# Side-chain changes in a minibinder designed against acylphosphatase

The starting design is a 65-residue minibinder that rests two helices against acylphosphatase from a Gammaproteobacteria bacterium. Nothing here was measured: structures and outcomes alike are computed predictions.

Target sequence: MIEARKYTVSGLVQGVWYRRHAAEAATEIGIQGWVRNIPEGKVELLAKGDHEQFDQLQLALWKGSPMSNVTDVVFEPAEDFTAEGFTINWVEPPN

Starting binder sequence: QKIKDYSTEELKKMLSITQYILYYRFRGLGVFAGISKTTEIYLQIIATILEDELERRLEEEEKNQ

This is the structural model for those sequences.
């Protein structure tokens, strides 16, 4: 019932507080994992939760932040992972 | 002049202006709808740099109290 997913979000989603809004929503839903900026102006979430939590997360990810403009939200199954709560990972993308 | 040399208030104003331009550009509204794709990309890079520094400062404040 608990699954791991990797979400990729496209659009105007960097520089508009998207990561903070996504993390706040994930925390309120009870999803564990983290969110980060990745190359090509996209945002990536690694998230662990149940089907109902993911349904709520999907809606939140499409809503985004007030200054954002989300054009796509996709996900794929991910390997299991360990996390305490939901955080923003500020690690720079690789070169 | 490095980004670290600007006050938090100065960075917030710079980010707010940049976000305002991008908001209207992406929605096709007003005078900013005509901004070139190249300028849009440059503004997004600037916004991301400002956002990262402001978030870093916010996290430092939360750790301290």
């Amino acid at each position: 019932m608990i699954e791991a997913r990797k979400y990729t979000v496209s659009g105007l989603v960097q520089g508009v507080w998207y990561r903070r809004h996504a993390a706040e929503a994930a925390t309120e839903i009870g999803i564990q994992g983290w969110v980060r900026n990745i190359p090509e102006g996209k945002v990536e979430l690694l998230a662990k939760g149940d089907h109902e939590q993911f349904d709520q997360l999907q809606l939140a990810l499409w809503k985004g932040s007030p200054m954002s403009n989300v054009t796509d939200v996709v996900f794929e199954p991910a390997e299991d992972f360990t996390a305490e709560g939901f955080t923003i990972n500020w690690v720079e993308p690789p070169n | 002049q490095k980004i670290k040399d600007y006050s938090t208030e100065e960075l917030k104003k710079m980010l707010s202006i940049t976000q305002y331009i991008l908001y209207y550009r992406f929605r096709g509204l007003g005078v900013f709808a005509g901004i070139s794709k190249t300028t849009e990309i440059y503004l997004q890079i600037i916004a991301t740099i400002l956002e990262d520094e402001l978030e870093r400062r916010l996290e430092e404040e939360e750790k301290n109290q």

Binder helix 1 lies against target Leu12, Gly15, Trp17 and the stretch from Met67 to Asn69. Helix 2 follows the target loop from Leu12 to Trp17, forms salt bridges with Arg19 and Arg20, and reaches Trp90. All changes are in the binder, and each design is compared with its parent, the best design up to that point.

## 1. T48N/D52N/L58F

Predicted affinity is higher with these helix 2 changes. Thr48 only grazes the target, whereas Asn48 hydrogen-bonds to target Gln14, Glu92 and the Gly15 backbone. Asn52 trades a salt bridge with target Arg19 for hydrogen bonds to Arg19, Glu92 and the Trp90 backbone, as a neutral amide can partner either charge. Phe58 reaches target Trp17, while Leu58 merely brushes Arg20. The credit cannot be divided, and all three changes carry forward.

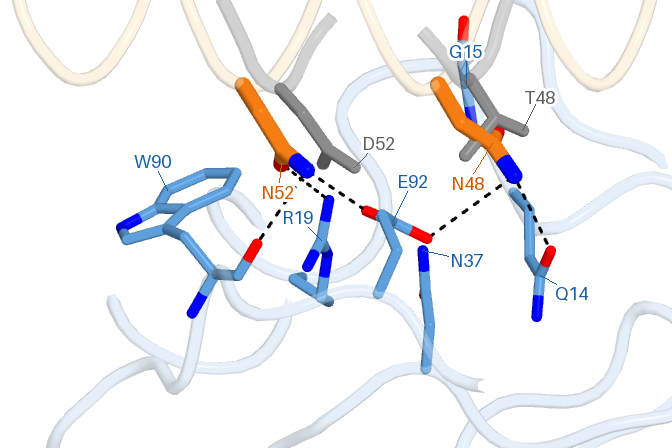
D52N and T48N near target Gln14, Arg19 and Glu92, with old side chains gray, new ones orange and target residues blue. In every panel, a dashed line is a polar contact in that particular model; a bond that most other predictions lack is treated as absent in the text.

## 2. N52D/L54T/E55P

This combination gives a large predicted loss. Asp52 restores the salt bridge to target Arg19 but gives up the hydrogen bonds to Glu92 and Trp90. The shorter Thr54 nearly loses target Trp17. Pro55 still touches Trp90, but cannot pair with Arg20 and probably strains helix 2.

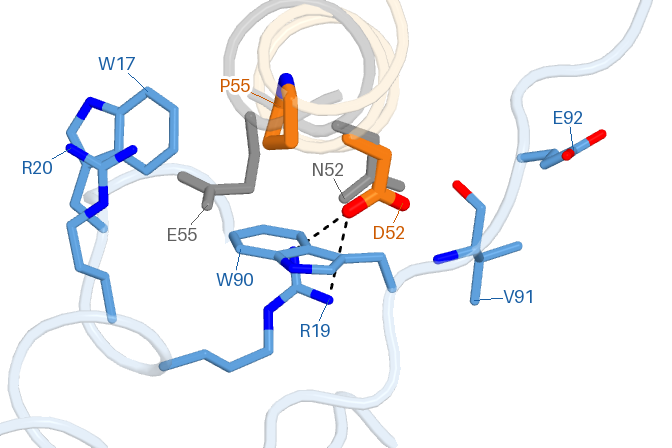
N52D and E55P with target Arg19, Arg20, Trp90 and Glu92.

## 3. A47E

The design is predicted to bind far worse, and no reliable complex emerges. Ala47 sits on helix 2 at the edge of contact with target Gly15. A long, charged side chain probably cannot fit so close to the loop backbone.

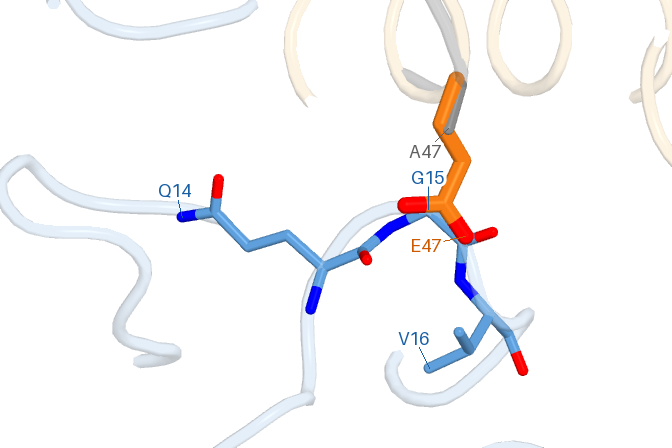
A47E, overlaid on the parent's pose, beside target Gln14, Gly15 and Val16.

## 4. E55L

This change is predicted to be beneficial. Glu55 touches target Trp90 and forms a salt bridge with Arg20. Leucine gives up that bridge but contacts both Trp17 and Trp90, and binder Arg56 and Glu59 also settle against Trp90. Nonpolar contact with the tryptophans seems worth more here than the charge pair. This design becomes the parent.

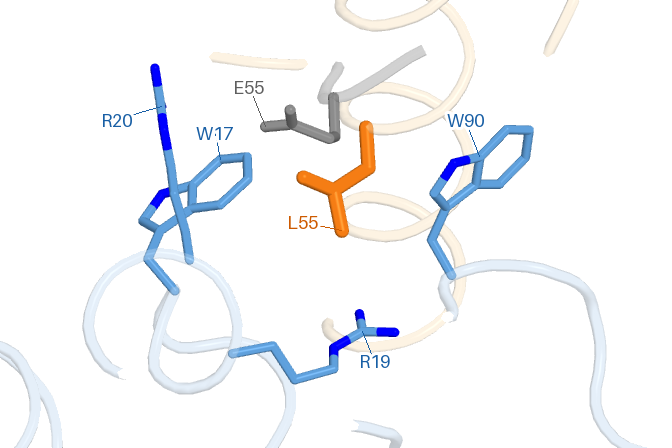
E55L among target Trp17, Arg19, Arg20 and Trp90.

## 5. Y20E/Q44N/N52K

Predicted affinity is much lower, and the binder's placement is too uncertain to assign contacts. In the parent, Tyr20 skims target Met67, Gln44 hydrogen-bonds to the Gln14 backbone, and Asn52 to Arg19. Asn44 may be too short to keep its bond, and Lys52 may repel Arg19, but neither effect is isolated.

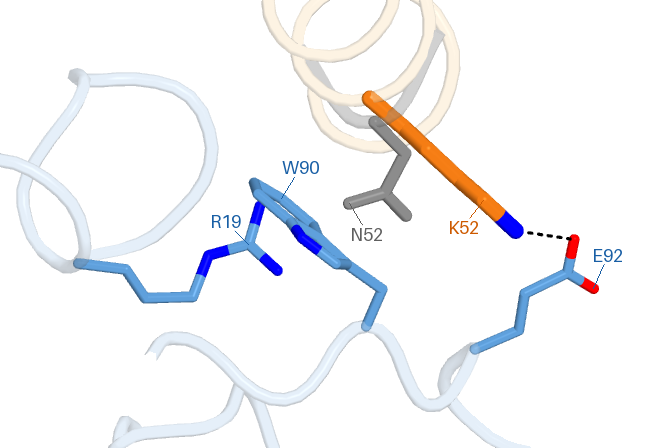
N52K with target Arg19, Trp90 and Glu92.

## 6. Q19M/F26V

These helix 1 changes underperform in silico. Met19 loses glutamine's hydrogen bond to the target Gly15 backbone, although it lies against Gly15, Val16, Trp17 and Met67. Val26 keeps target Leu12 and Asn69 but falls short of Gly11 and Thr71, which the phenylalanine ring covers. Either change could account for the loss.

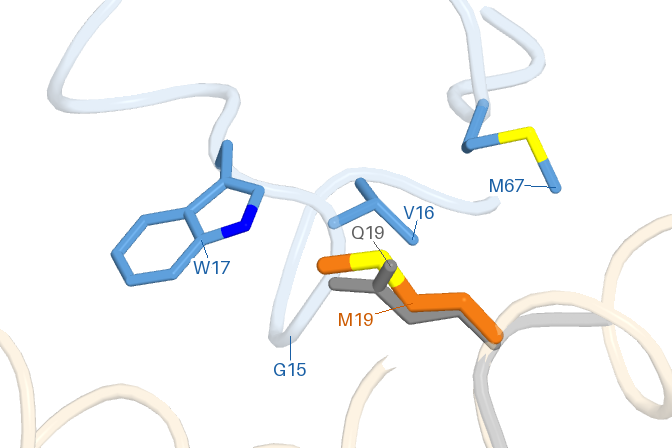
Q19M with target Gly15, Val16, Trp17 and Met67.

## 7. L15H

The result is a predicted loss. Like leucine, His15 on helix 1 touches target Trp17, and it adds a hydrogen bond to the Gly15 backbone. Binder Glu51, however, shifts its backbone hydrogen bond from Gly15 to Val16. The polar ring may disturb that arrangement and suit the tryptophan less well than leucine does.

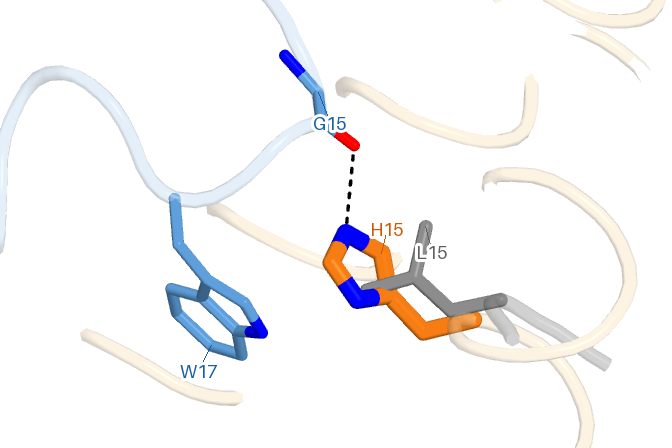
L15H beside target Gly15 and Trp17.

## 8. Q19M

Alone, this change is predicted to be neutral. Methionine keeps target Val16 and Met67, and its added contact with Gly15 and Trp17 apparently offsets the lost hydrogen bond. This points to F26V as the likely cause of the loss in design 6. The parent keeps Gln19.

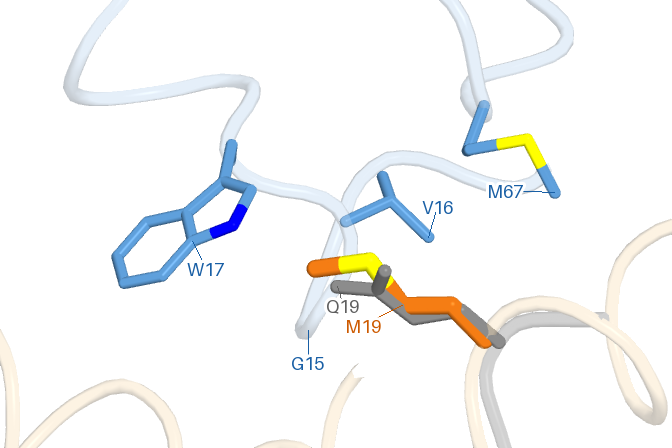
Q19M against target Gly15, Val16, Trp17 and Met67.

## 9. I35L

Predicted affinity is essentially unchanged. Position 35 lies in the loop between the binder's helices, and neither side chain makes lasting contact with the target. The change is not kept.

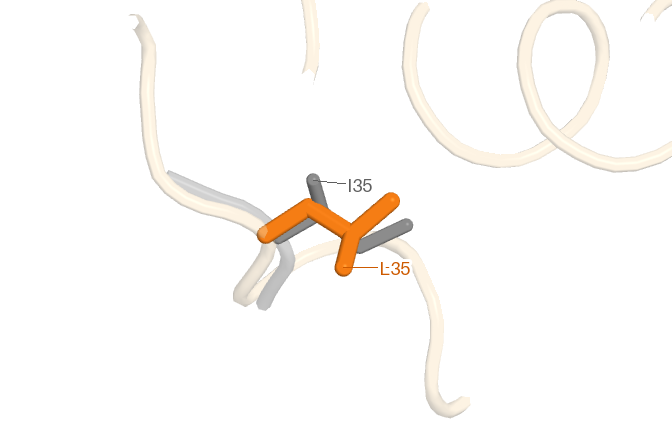
I35L, with no target residue close enough to be drawn.

## 10. L15H/F26V

The pair is predicted to bind much worse. His15 hydrogen-bonds to target Trp17 and the Gly15 backbone, while Val26 again loses Gly11 and Thr71. The drop exceeds that for L15H alone, suggesting that the smaller residue at 26 carries its own cost.

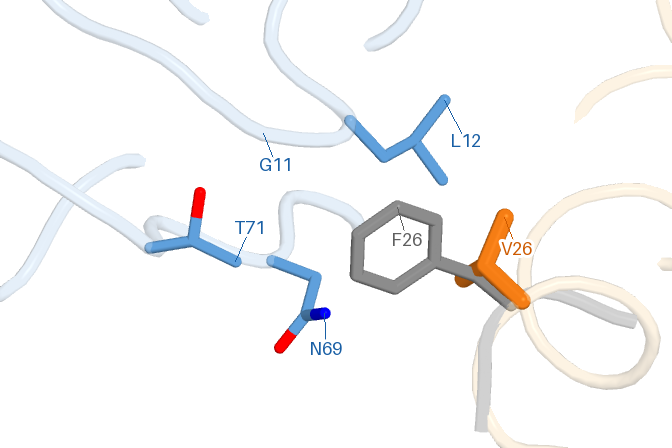
F26V with target Gly11, Leu12, Asn69 and Thr71.

## 11. E51L

This substitution is predicted to be strongly deleterious and leaves no dependable binding mode. Glu51, on helix 2, hydrogen-bonds to the backbone of target Gly15 and Trp17 and forms a salt bridge with Arg19. Leucine can do neither and would probably leave those polar groups buried without a partner. Unlike position 55, this site appears to need its carboxylate.

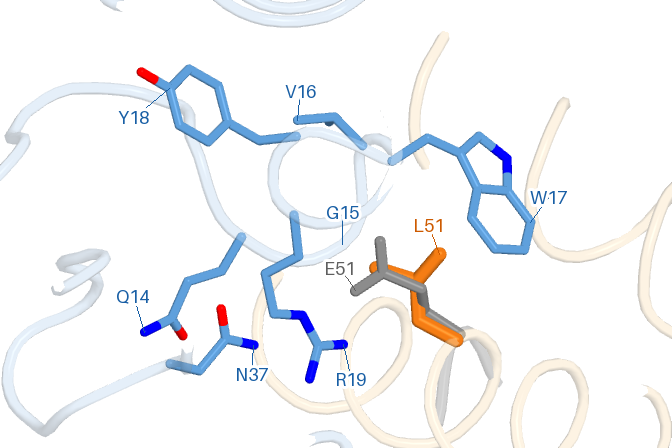
E51L, overlaid on the parent's pose, near target Gly15, Trp17 and Arg19.

## 12. E40F/N48V

Together these helix 2 changes give a predicted gain. Glu40 has no persistent target contact, whereas Phe40 rests on Leu12. Val48 replaces hydrogen bonds to target Gln14 and Gly15 with packing against Gln14. Binder Asn52 also gains a bond to the Val91 backbone and Glu53 reaches Pro93, although Phe58 leaves Trp17. Added nonpolar contact along the target loop may explain the gain, but neither change is tested alone. Both enter the parent.

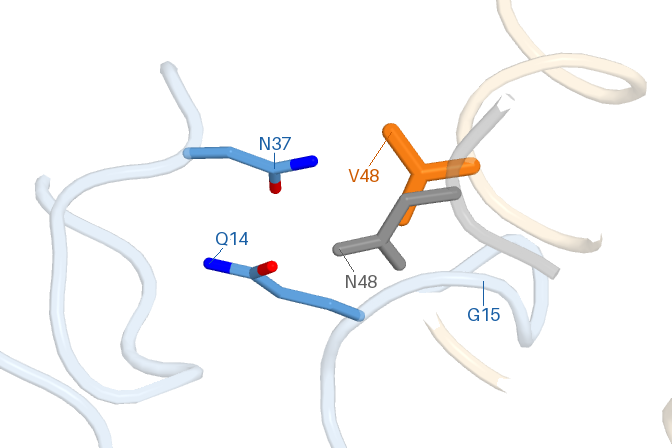
N48V with target Gln14, Gly15 and Asn37.

## 13. F26L/A47P/I49V

Predicted affinity falls sharply. Leu26, like valine, misses target Gly11 and Thr71, and Val49 loses the contact that isoleucine makes with Pro94. Pro47 still meets Gly15 but may distort helix 2. Helix 1 also loses contacts through Gln19, Leu22 and Arg27, so the cost may be spread widely.

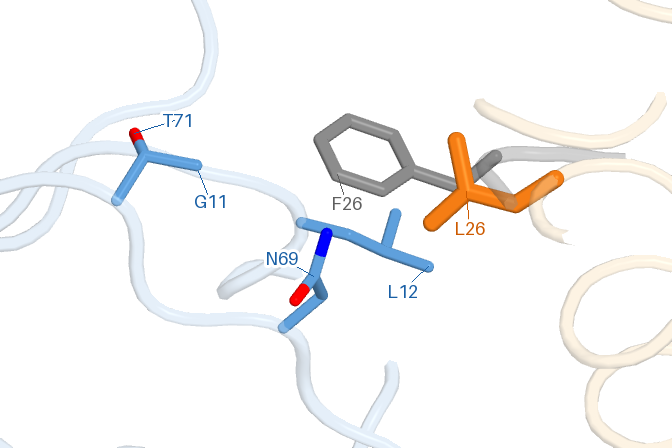
F26L with target Gly11, Leu12, Asn69 and Thr71.

## 14. Q19F/R27S/N52D

This design underperforms badly in silico. Phe19 touches the same target residues as methionine did and likewise lacks the Gly15 hydrogen bond, but its rigid ring may fit less easily. Ser27 scarcely reaches target Asn69, which arginine contacts. Asp52 forms a salt bridge with Arg19 but loses Val91. As in design 2, other changes obscure the effect of aspartate.

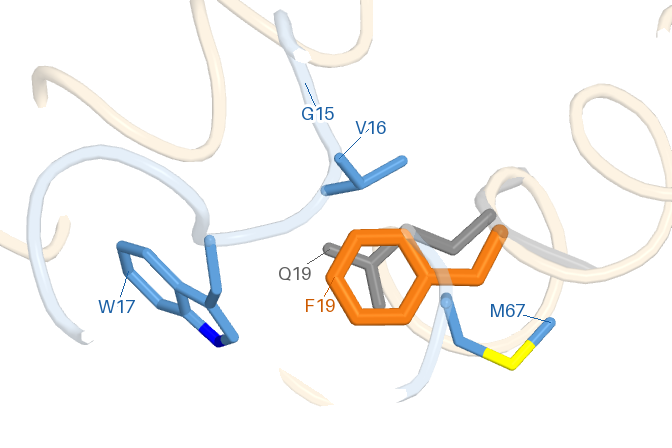
Q19F with target Gly15, Val16, Trp17 and Met67.

## 15. F26W/R56K/F58Y

The design is predicted to bind worse. Trp26 retains target Gly11, Leu12 and Asn69 but not Thr71, so a larger ring brings no wider coverage. Lys56 keeps Trp90 and adds a salt bridge with Glu92, while Tyr58 loosens the contact with Arg20. The Leu22 contact with target Leu12, the Glu53 contact with Pro93 and the Glu59 hydrogen bond to Trp90 also disappear. These losses seem to outweigh the new charge pair.

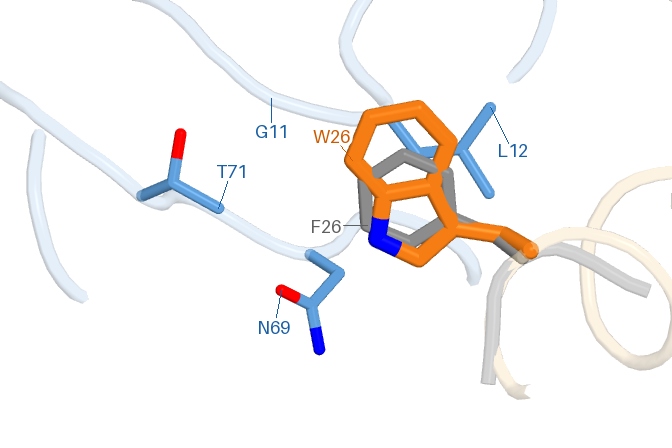
F26W with target Gly11, Leu12, Asn69 and Thr71.

## 16. K4Y/R27H/L55F

Predicted affinity is lower. Tyr4, near the binder's N terminus, loses lysine's salt bridge with target Glu92, while His27 preserves the contact with Asn69. Phe55 touches only Trp90, whereas leucine fits among Trp17, Ile88 and Trp90. The missing salt bridge and a poorer fit at 55 are both plausible causes.

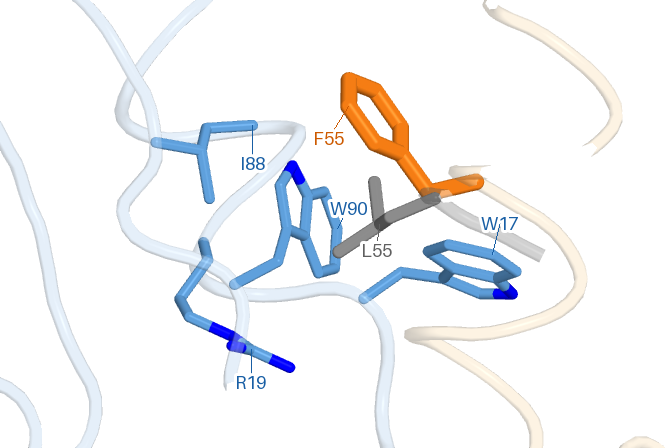
L55F with target Trp17, Arg19, Ile88 and Trp90.

## The final design and what the predictions favor

Design 12 is the best overall. It differs from the start by E40F/T48V/D52N/E55L/L58F, and is predicted to bind far better, with a confidently modelled interface.

Final binder sequence: QKIKDYSTEELKKMLSITQYILYYRFRGLGVFAGISKTTFIYLQIIAVILENELLRRFEEEEKNQ

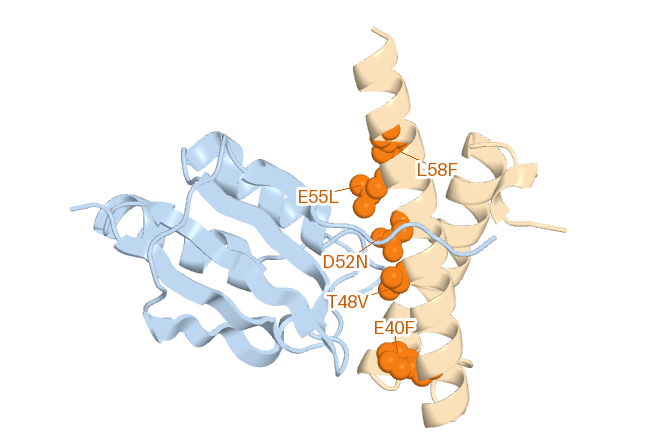
The final complex, with the target pale blue, the binder pale orange and side chains that differ from the start as orange spheres.

The predictions favor a polar anchor surrounded by well-fitted nonpolar side chains. The anchor is binder Glu51, whose carboxylate engages the target's loop backbone and Arg19, with a small residue nearby at 47 facing Gly15. Leucines at binder positions 15, 54 and 55 surround target Trp17, and Leu55 also reaches Ile88 and Trp90. Binder Phe26 covers target Gly11, Leu12, Asn69 and Thr71 more fully than any replacement tried.

Phe40 against target Leu12, Val48 against Gln14, a neutral Asn52 linking Arg19 to Val91, and Phe58 near Arg20 are favored too, though only on evidence from combined changes. Binder position 19 accepts glutamine or methionine, and position 35 tolerates leucine.

The clearest things to avoid are a nonpolar residue at 51, a long charged one at 47, histidine at 15 and a small side chain at 26. Prolines in helix 2 and changes from Asn52 to a charged residue also accompany large predicted losses, although neither is isolated.